Q: What surface of the target does the binder cover?

A: The target is a DUF4440 domain-containing protein from Gammaproteobacteria. The binder, an antibody Fv, covers a helix and the loop after it, along with part of a strand and a spot on another helix.

Q: Here is the target: MKISSNLSLMRKEWCNAFYTLNIEQLDYLEADWFFSTNGIKFMYKKNQLHKLSVLRGQDASAFSQHKRTESNVEVRELGNLAAVSGVAFIVTPQGSKQINFVESWIKINDSWKLQFQSFEGEG

And here is the starting Fv: VH: QVQLVQSGAEVKKPGASVKVSCKAFGYIFTSRNIHWVRQAPGQGLEWVGWIDPGSGETNYAQKFQGRVTMTRDTSISTAYMELSRLRSDDTAVYYCARLALLDPFHPGFGYWGQGTMVTVSS VL: DIQMTQSPSSVSASVGDRVTIACRASQSIDNDLNWYQQRPGKAPQLLIYAADELVSGVPSRFSGSGSGTDFTLTINSLQPEDFATYYCQQMYEIPWTFGGGTKLEIK

In silico complex, binder last:
């Protein structure tokens, strides 16, 4: 099954916005009800954007040396809904992390928006 | 591994200035802000401000605005905090500190210098 | 500025005791609350971030809880090396502010 080039592009845009602390672009790419979770704690869109805005004001290049790569990416797209799962490897100056993730996207007015992320770090 | 090493203790008279240094090791110096936090003897911790070593941009707590200057020398990976017109209540240990980004949303001061005692007495 | 109030200011306890330290913020700070341990003559060390997440290498007898305005640090089965001063700190907005500290003394 072929990944939509639009969805693949929006996923890349979200990651770029996140690692460059582009709050305005994140706001565009995230649904109004966006949240992320590790299964125990939830972070809703307003709180996420606030925390990243504070971080940008303290350390605008905080993530500039983070490098994300993905493997085992599986996409299930049906109409206006898509689920994406895989493994992210994040390399930082302090070491590396492996993160299992699931994310949900919805197409609104021909634009994909991120609905939520669920993740589990290697521990 | 990240390490912050500060200059030695200083004794100053009221009205003088002091300049404390903080040399960074184990990471790219310009990639992270250096924060300064002080602690008067027997007292709690007080944030003074930060410097972005890449741009030289600074942000000072309002209490110190006008008396503190933070600078850096990127060629030796060293940050400086200068406090002028010293008063006896500026007597404190001055720490440099750096954020540890333990996850994207929850920073904390994970790296601290050993502290520099500044004593202001007449 | 967000004021952080710690209580008690000091506590005497014996090895093996369970100790609870409170921290209150003057406004909601969500879960942007850190705990530090400071041993005499040393710099503070980060113990807990995000209210309840232990820093790697911190013993499991330490735990944090709370959200919004009311937070606690708990030490289960107190050990000799735990006698120190503990600080809470908010990272919700600048200026970063610390609680006044809680000195944990051996009884």
């Amino acid at each position: 099954m072929k990944i939509s080039s639009n969805l693949s592009l929006m996923r890349k845009e979200w990651c770029n916005a996140f690692y460059t602390l582009n709050i305005e672009q994140l706001d565009y790419l995230e649904a109004d009800w966006f949240f992320s979770t590790n299964g125990i704690k939830f972070m809703y869109k307003k709180n996420q954007l606030h925390k990243l805005s504070v971080l940008r004001g303290q350390d605008a290049s905080a993530f500039s040396q983070h490098k994300r790569t993905e493997s085992n990416v599986e996409v299930r797209e049906l109409g206006n809904l898509a689920a994406v799962s895989g493994v992210a490897f994040i390399v930082t100056p302090q070491g590396s992390k492996q993160i299992n993730f699931v994310e949900s996207w919805i197409k609104i007015n021909d634009s994909w928006k991120l609905q939520f992320q669920s993740f589990e770090g290697e521990g | 591994q990240v390490q912050l090493v500060q200059s030695g203790a200083e004794v100053k008279k009221p009205g003088a200035s002091v300049k404390v240094s903080c040399k960074a090791f184990g990471y790219i110096f310009t990639s992270r802000n250096i924060h300064w936090v002080r602690q008067a003897p027997g007292q709690g911790l007080e944030w003074v401000g930060w410097i972005d070593p890449g741009s030289g941009e600074t942000n000072y707590a309002q209490k110190f605005q006008g008396r503190v200057t933070m600078t850096r020398d990127t060629s030796i990976s060293t940050a400086y905090m200068e406090l002028s017109r010293l008063r006896s209540d500026d007597t404190a240990v001055y720490y440099c500190a750096r954020l540890a980004l333990l996850d994207p949303f929850h920073p904390g001061f994970g790296y601290w210098g050993q502290g520099t005692m500044v004593t202001v007495s007449s | 500025d967000i004021q952080m109030t710690q209580s008690p200011s000091s506590v005497s306890a014996s090895v093996g005791d369970r100790v609870t330290i409170a921290c209150r913020a003057s406004q909601s700070i969500d879960n942007d609350l850190n705990w530090y341990q400071q041993r005499p003559g040393k710099a503070p060390q980060l113990l807990i971030y995000a209210a309840d997440e232990l820093v790697s290498g911190v013993p499991s007898r330490f735990s944090g809880s709370g959200s919004g305005t009311d937070f606690t640090l708990t030490i289960n089965s107190l050990q000799p090396e735990d006698f120190a001063t503990y600080y809470c700190q908010q990272m919700y907005e600048i200026p970063w502010t610390f609680g006044g500290g809680t000195k944990l003394e051996i009884k």

How should I read the comparisons?

A: All structures and binding outcomes here are computed predictions, not measurements. Each step alters the reference, meaning the best design so far. H: and L: mark the binder's heavy and light chains, and unprefixed residues are the target's. Numbering runs sequentially along each chain.

Q: What does H:F105Y do, in CDR-H3?

A: It is far superior by the score and becomes the reference. Either ring sits among F18, M43, Q48, K51 and L52, but tyrosine adds a hydrogen bond to Q48. Elsewhere, D59 gains a salt bridge with H:R32, a backbone hydrogen bond with H:N33 and contact with H:L99, so the benefit may extend beyond the new hydroxyl.

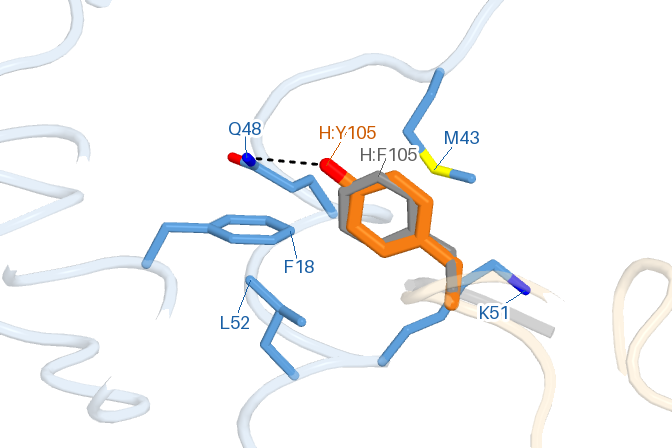
H:F105Y among F18, M43, Q48, K51 and L52, with the old side chain gray, the new one orange and target residues blue. The close-ups each come from a single predicted structure, whose polar contacts are dashed; the text follows the consensus of the predictions, so the two can differ.

Q: And H:I28L/L:N31D?

A: The pair is expected to enhance affinity, and both changes carry forward. In CDR-H1, leucine rests against Q65, which isoleucine only grazes, and H:S31 gains a hydrogen bond to the same residue. In CDR-L1, aspartate turns a hydrogen bond with the positively charged K51 into a salt bridge. Either change could be responsible.

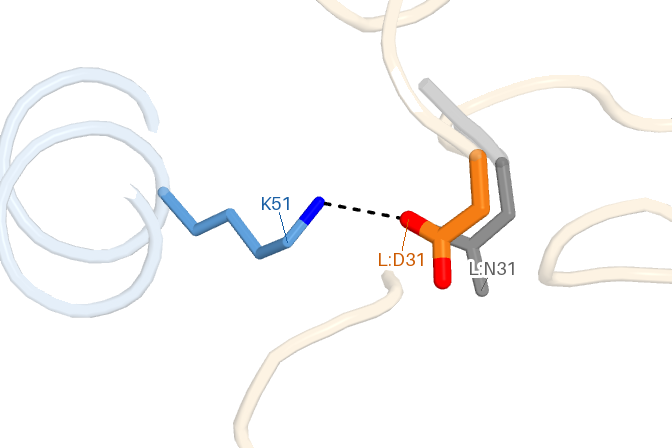
L:N31D beside K51.

Q: How does H:R32D/H:Y105V fare?

A: By the model, it is far less likely to bind. Aspartate replaces the arginine's salt bridge to D59 with a nearby like charge. Valine still touches M43, K51 and L52 but no longer reaches F18 or Q48. Repulsion and a poorly filled site are both plausible causes, and the reference stays.

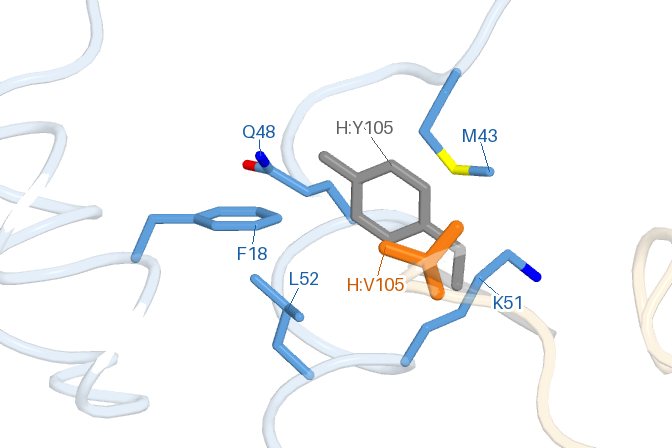
H:Y105V with F18, M43, Q48, K51 and L52.

Q: What about H:H106I, in CDR-H3?

A: It is expected to reduce affinity sharply. Isoleucine presses against M43 and K51, which histidine only brushes, yet H:P104 loses contact with F18, H:L99 with D59, and H:S31 its packing against Q65. A side chain branched near the backbone may shift the loop at its neighbors' expense.

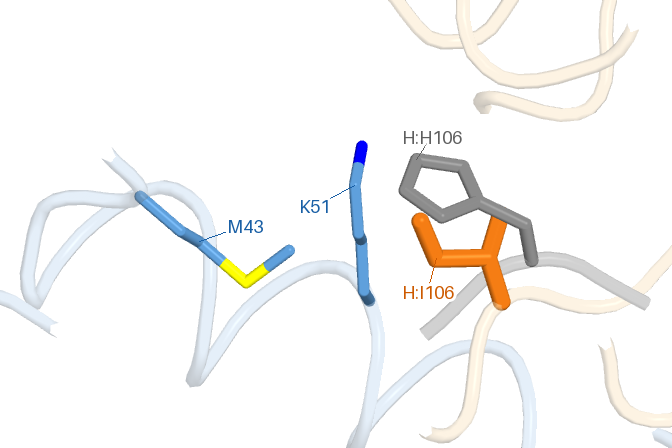
H:H106I next to M43 and K51.

Q: What happens with L:Y92T, in CDR-L3?

A: The variant is far inferior by the score. Tyrosine lies against H50 on the target helix and makes a backbone hydrogen bond to it, whereas threonine just skims H50 and V54. A new hydrogen bond from L:D30 to N47 apparently cannot make up for the missing ring.

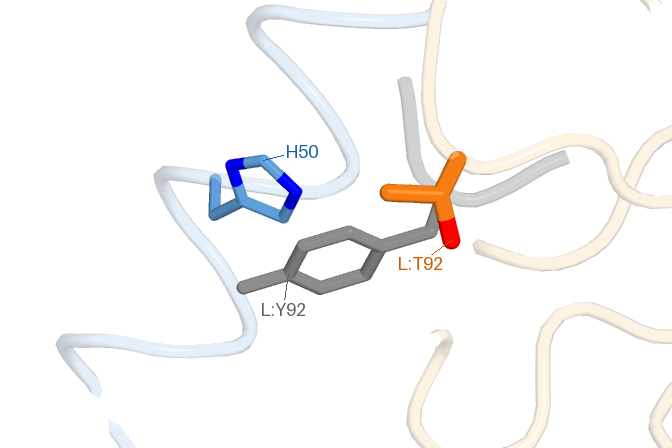
L:Y92T beside the target's H50.

Q: And H:L101S/H:Y105H?

A: Binding is much less likely, by the model. In the reference, H:L101 nestles against L55, A62 and F63, while H:Y105 fills the site by F18. The variant cannot be placed reliably, so its contacts are unknown. Smaller, more polar side chains probably suit this greasy surface poorly, though neither change can be singled out.

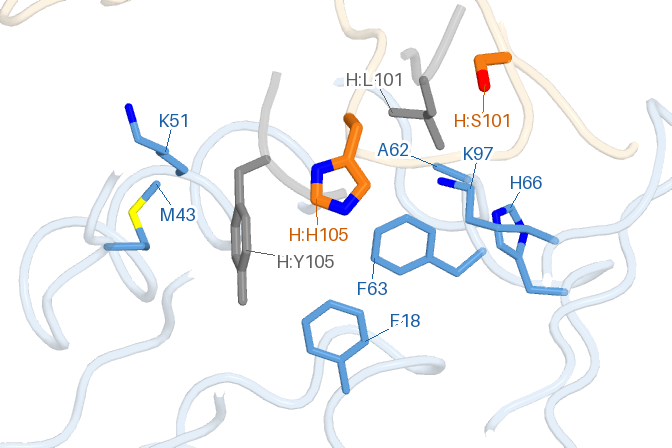
H:L101S/H:Y105H laid onto the reference pose, with F18, M43, K51, A62 and F63.

Q: What comes of L:D31G/L:Y92N?

A: A large reduction in affinity is expected. Glycine gives up the salt bridge to K51, and L:D30 loses its own as well. Asparagine keeps the backbone hydrogen bond to H50 without the ring's packing. Lost charge pairing and lost surface contact may both contribute.

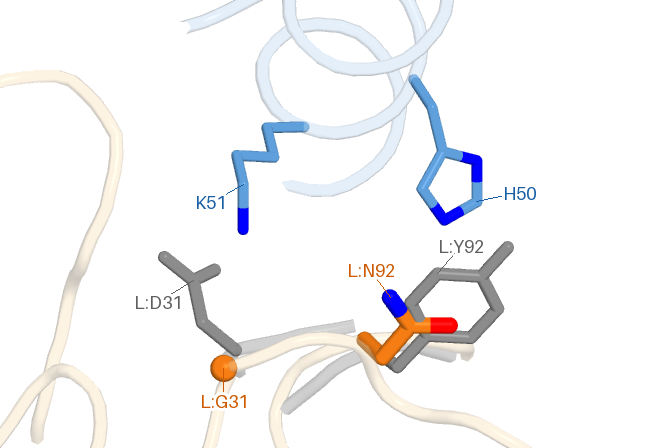
L:D31G/L:Y92N with H50 and K51.

Q: What is the result of H:P104W/L:E53D?

A: It is expected to reduce affinity and is not kept. In CDR-H3, proline touches F18 and F63, and tryptophan adds Y19, H66 and I90. In CDR-L2, the shorter acid still pairs with K41. H:S31 loses its hydrogen bond to Q65, but the contacts do not clearly explain the decline or assign it to either change.

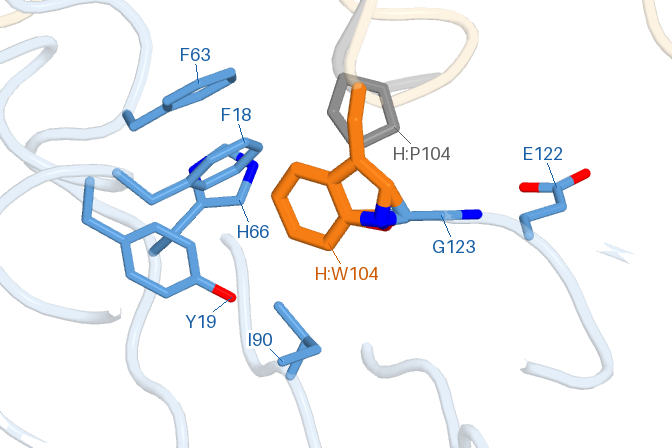
H:P104W with F18, Y19, F63, H66 and I90.

Q: How about H:N33Y, in CDR-H1?

A: By the score, it is far inferior. Tyrosine keeps the backbone bond to D59, lies against Q58 and D59, and bonds to the backbone of A60. However, the asparagine's bond to the Q58 backbone disappears, as does the one from H:S31 to Q65. A compact polar residue seems to fit better where helix turns into loop.

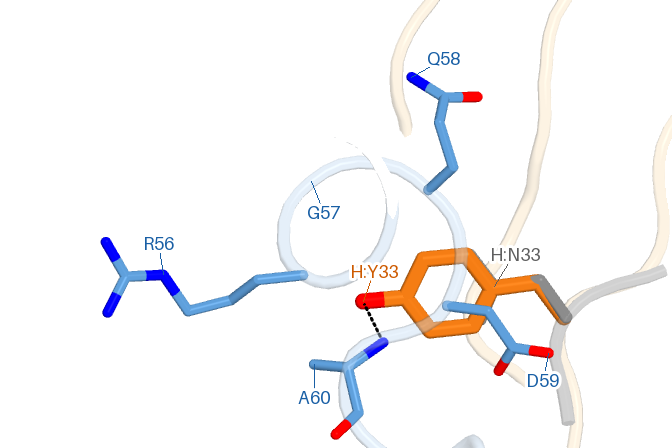
H:N33Y near G57, Q58, D59 and A60.

Q: And H:S31N, also in CDR-H1?

A: That design is less likely to bind, by the model. Serine both touches Q65 and hydrogen bonds to it. Asparagine bonds to S64 instead, and H:L28 also loses Q65, which appears to be a poor trade.

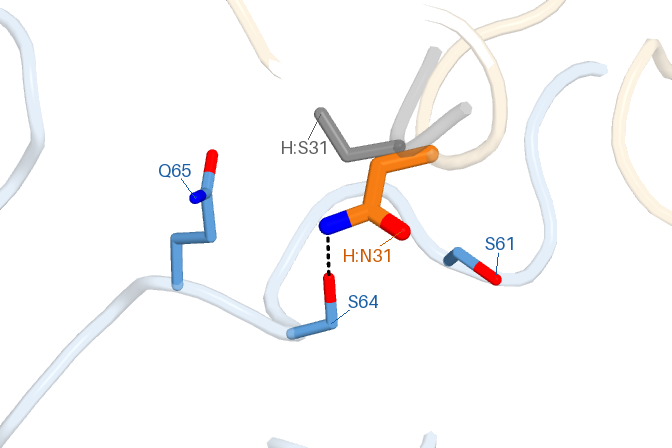
H:S31N with S61, S64 and Q65.

Q: What does L:W96T do, in CDR-L3?

A: It is superior by the score and becomes the reference. Tryptophan covers V54 and Q58, while threonine hardly reaches Q58. But H:H35 now rests against Q58, and H:W50 settles against G57, exchanging its hydrogen bond to Q58 for one to the G57 backbone. Removing bulk may let the heavy chain seat better on the helix, even though H:L28 loses its contact with Q65 and H:S31 its hydrogen bond.

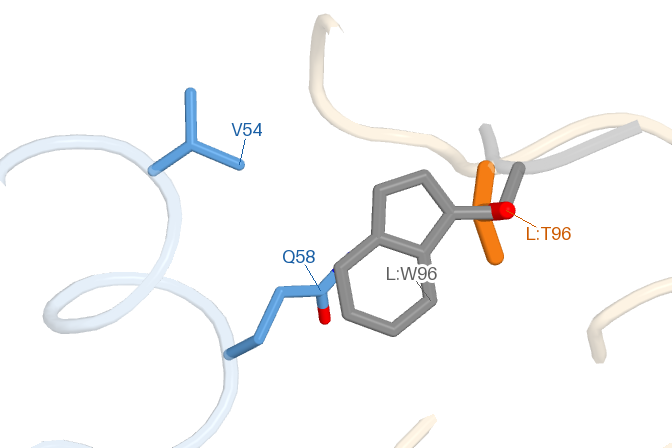
L:W96T beside V54 and Q58.

Q: How does H:H106Y compare?

A: It is about level by the score, so the reference stands. Histidine now touches K51, and tyrosine adds M43. H:L28 regains Q65, but H:D103 comes close to the like-charged E122, and these effects may cancel. Isoleucine reaches the same two residues as tyrosine and fares badly, which hints that a flat ring suits this position, although the references differ.

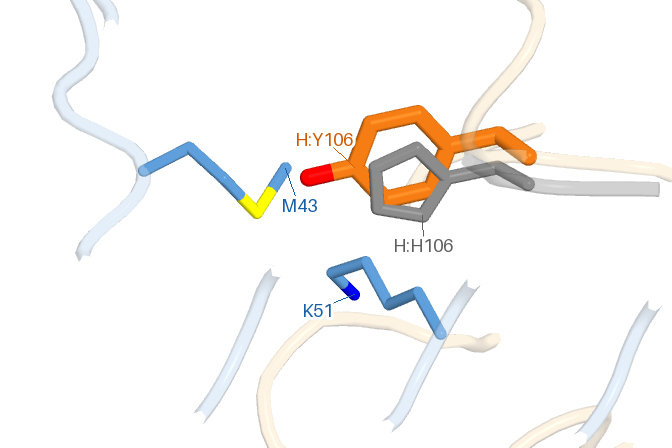
H:H106Y next to M43 and K51.

Q: What about L:D52Q, in CDR-L2?

A: Expected affinity is essentially unchanged, and the aspartate stays. In the variant, its salt bridge to K41 on the strand gives way to a glancing contact, suggesting that this bridge alone matters little.

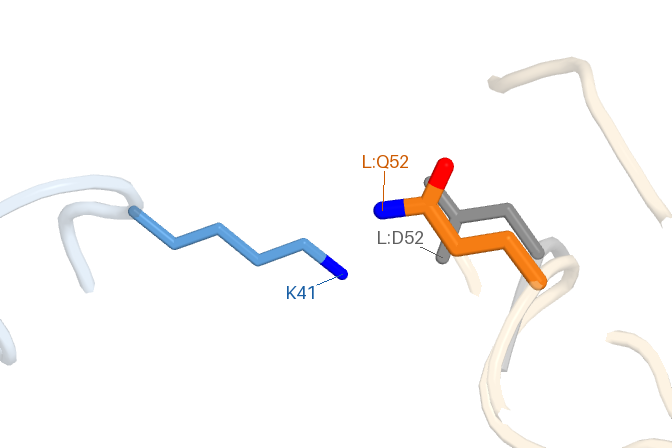
L:D52Q beside K41.

Q: And its neighbor, L:E53S?

A: The variant is about as likely to bind, by the model, and is not kept. Serine loses the salt bridge to K41 and finds no lasting partner, while H:H106 slips off K51. One acid near K41 may be enough, or the pairing may contribute little at all.

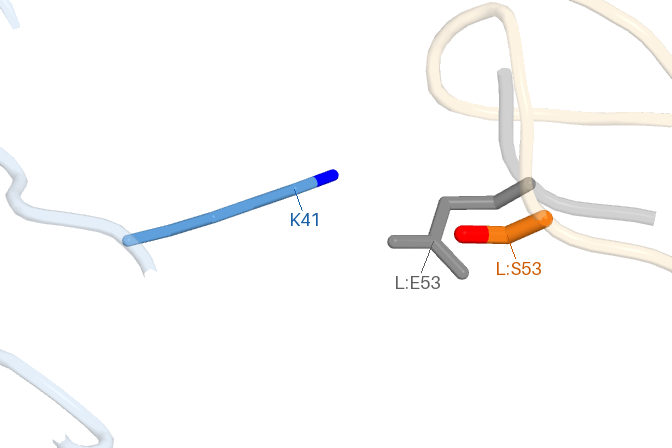
L:E53S beside K41.

Q: What happens with H:P104M/H:Y105F?

A: It is neither superior nor inferior by the score, and the reference holds. Methionine keeps proline's contacts with F18 and F63 and adds Y19. Phenylalanine keeps the ring's packing but drops the hydrogen bond to Q48, and H:H106 loses K51. This pair alone cannot show whether the changes are neutral or offsetting.

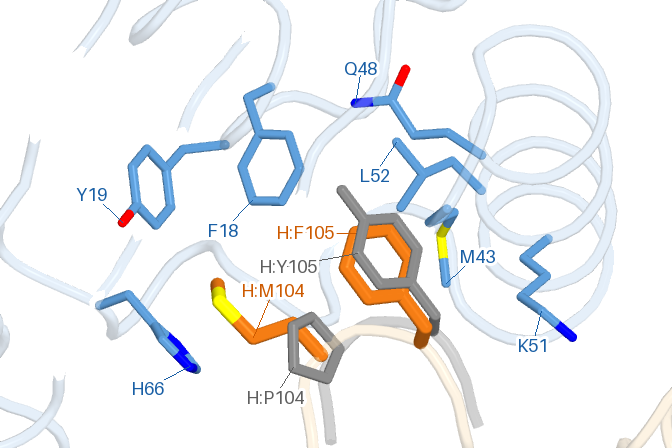
H:P104M/H:Y105F with F18, Y19, M43, Q48, K51 and L52.

Q: And H:Y105F by itself?

A: No real shift in affinity is expected, so tyrosine remains. The ring has the same neighbors and only the Q48 hydrogen bond goes. That bond therefore cannot readily explain the large gain in the first step. Perhaps the changes adopted since then hold the pose without it.

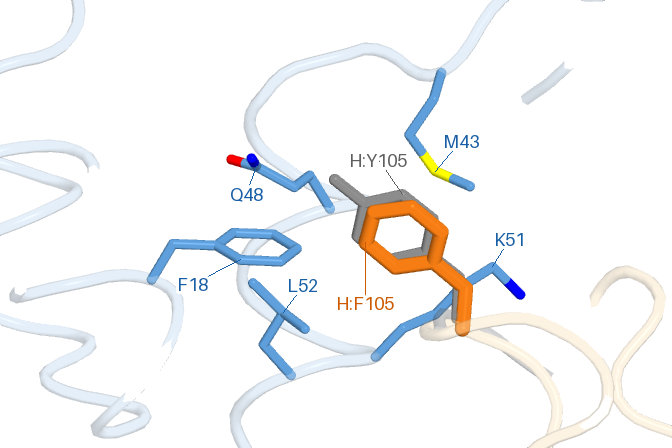
H:Y105F among F18, M43, Q48, K51 and L52.

Q: Which design ranks highest overall?

A: The one carrying H:I28L/H:F105Y/L:N31D/L:W96T. It is far superior to the start by the score, and its interface is predicted with confidence.

Its sequence is: VH: QVQLVQSGAEVKKPGASVKVSCKAFGYLFTSRNIHWVRQAPGQGLEWVGWIDPGSGETNYAQKFQGRVTMTRDTSISTAYMELSRLRSDDTAVYYCARLALLDPYHPGFGYWGQGTMVTVSS VL: DIQMTQSPSSVSASVGDRVTIACRASQSIDDDLNWYQQRPGKAPQLLIYAADELVSGVPSRFSGSGSGTDFTLTINSLQPEDFATYYCQQMYEIPTTFGGGTKLEIK

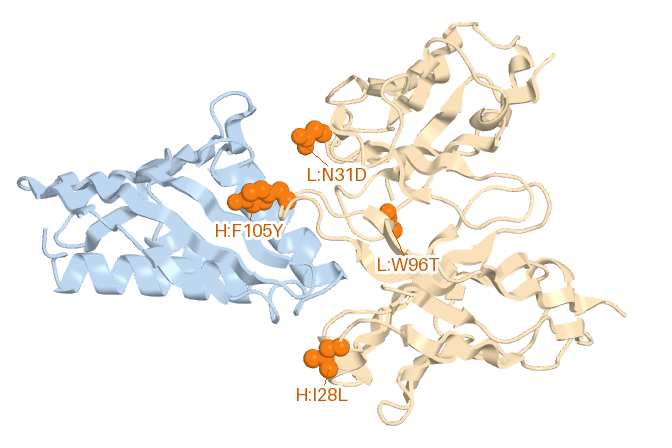
The final complex, with the target pale blue, the binder pale orange and side chains that differ from the start as orange spheres.

Q: What does this target want from a binder?

A: The predictions favor a large aromatic ring at H:105 against F18, M43 and L52, supported by nonpolar residues at H:101 and H:104 over L55 and F63. They favor acids at L:30, L:31 and L:32 around K51, tyrosine at L:92 against H50, and H:R32 and H:N33 at D59, with serine at H:31. A small residue is preferred at L:96 and a ring at H:106, while either acid facing K41 can be spared singly. They disfavor bulk at H:33, isoleucine at H:106 and shrinking L:92. Judging from paired changes, an acid near D59, serine at H:101, and valine or histidine at H:105 are also best avoided.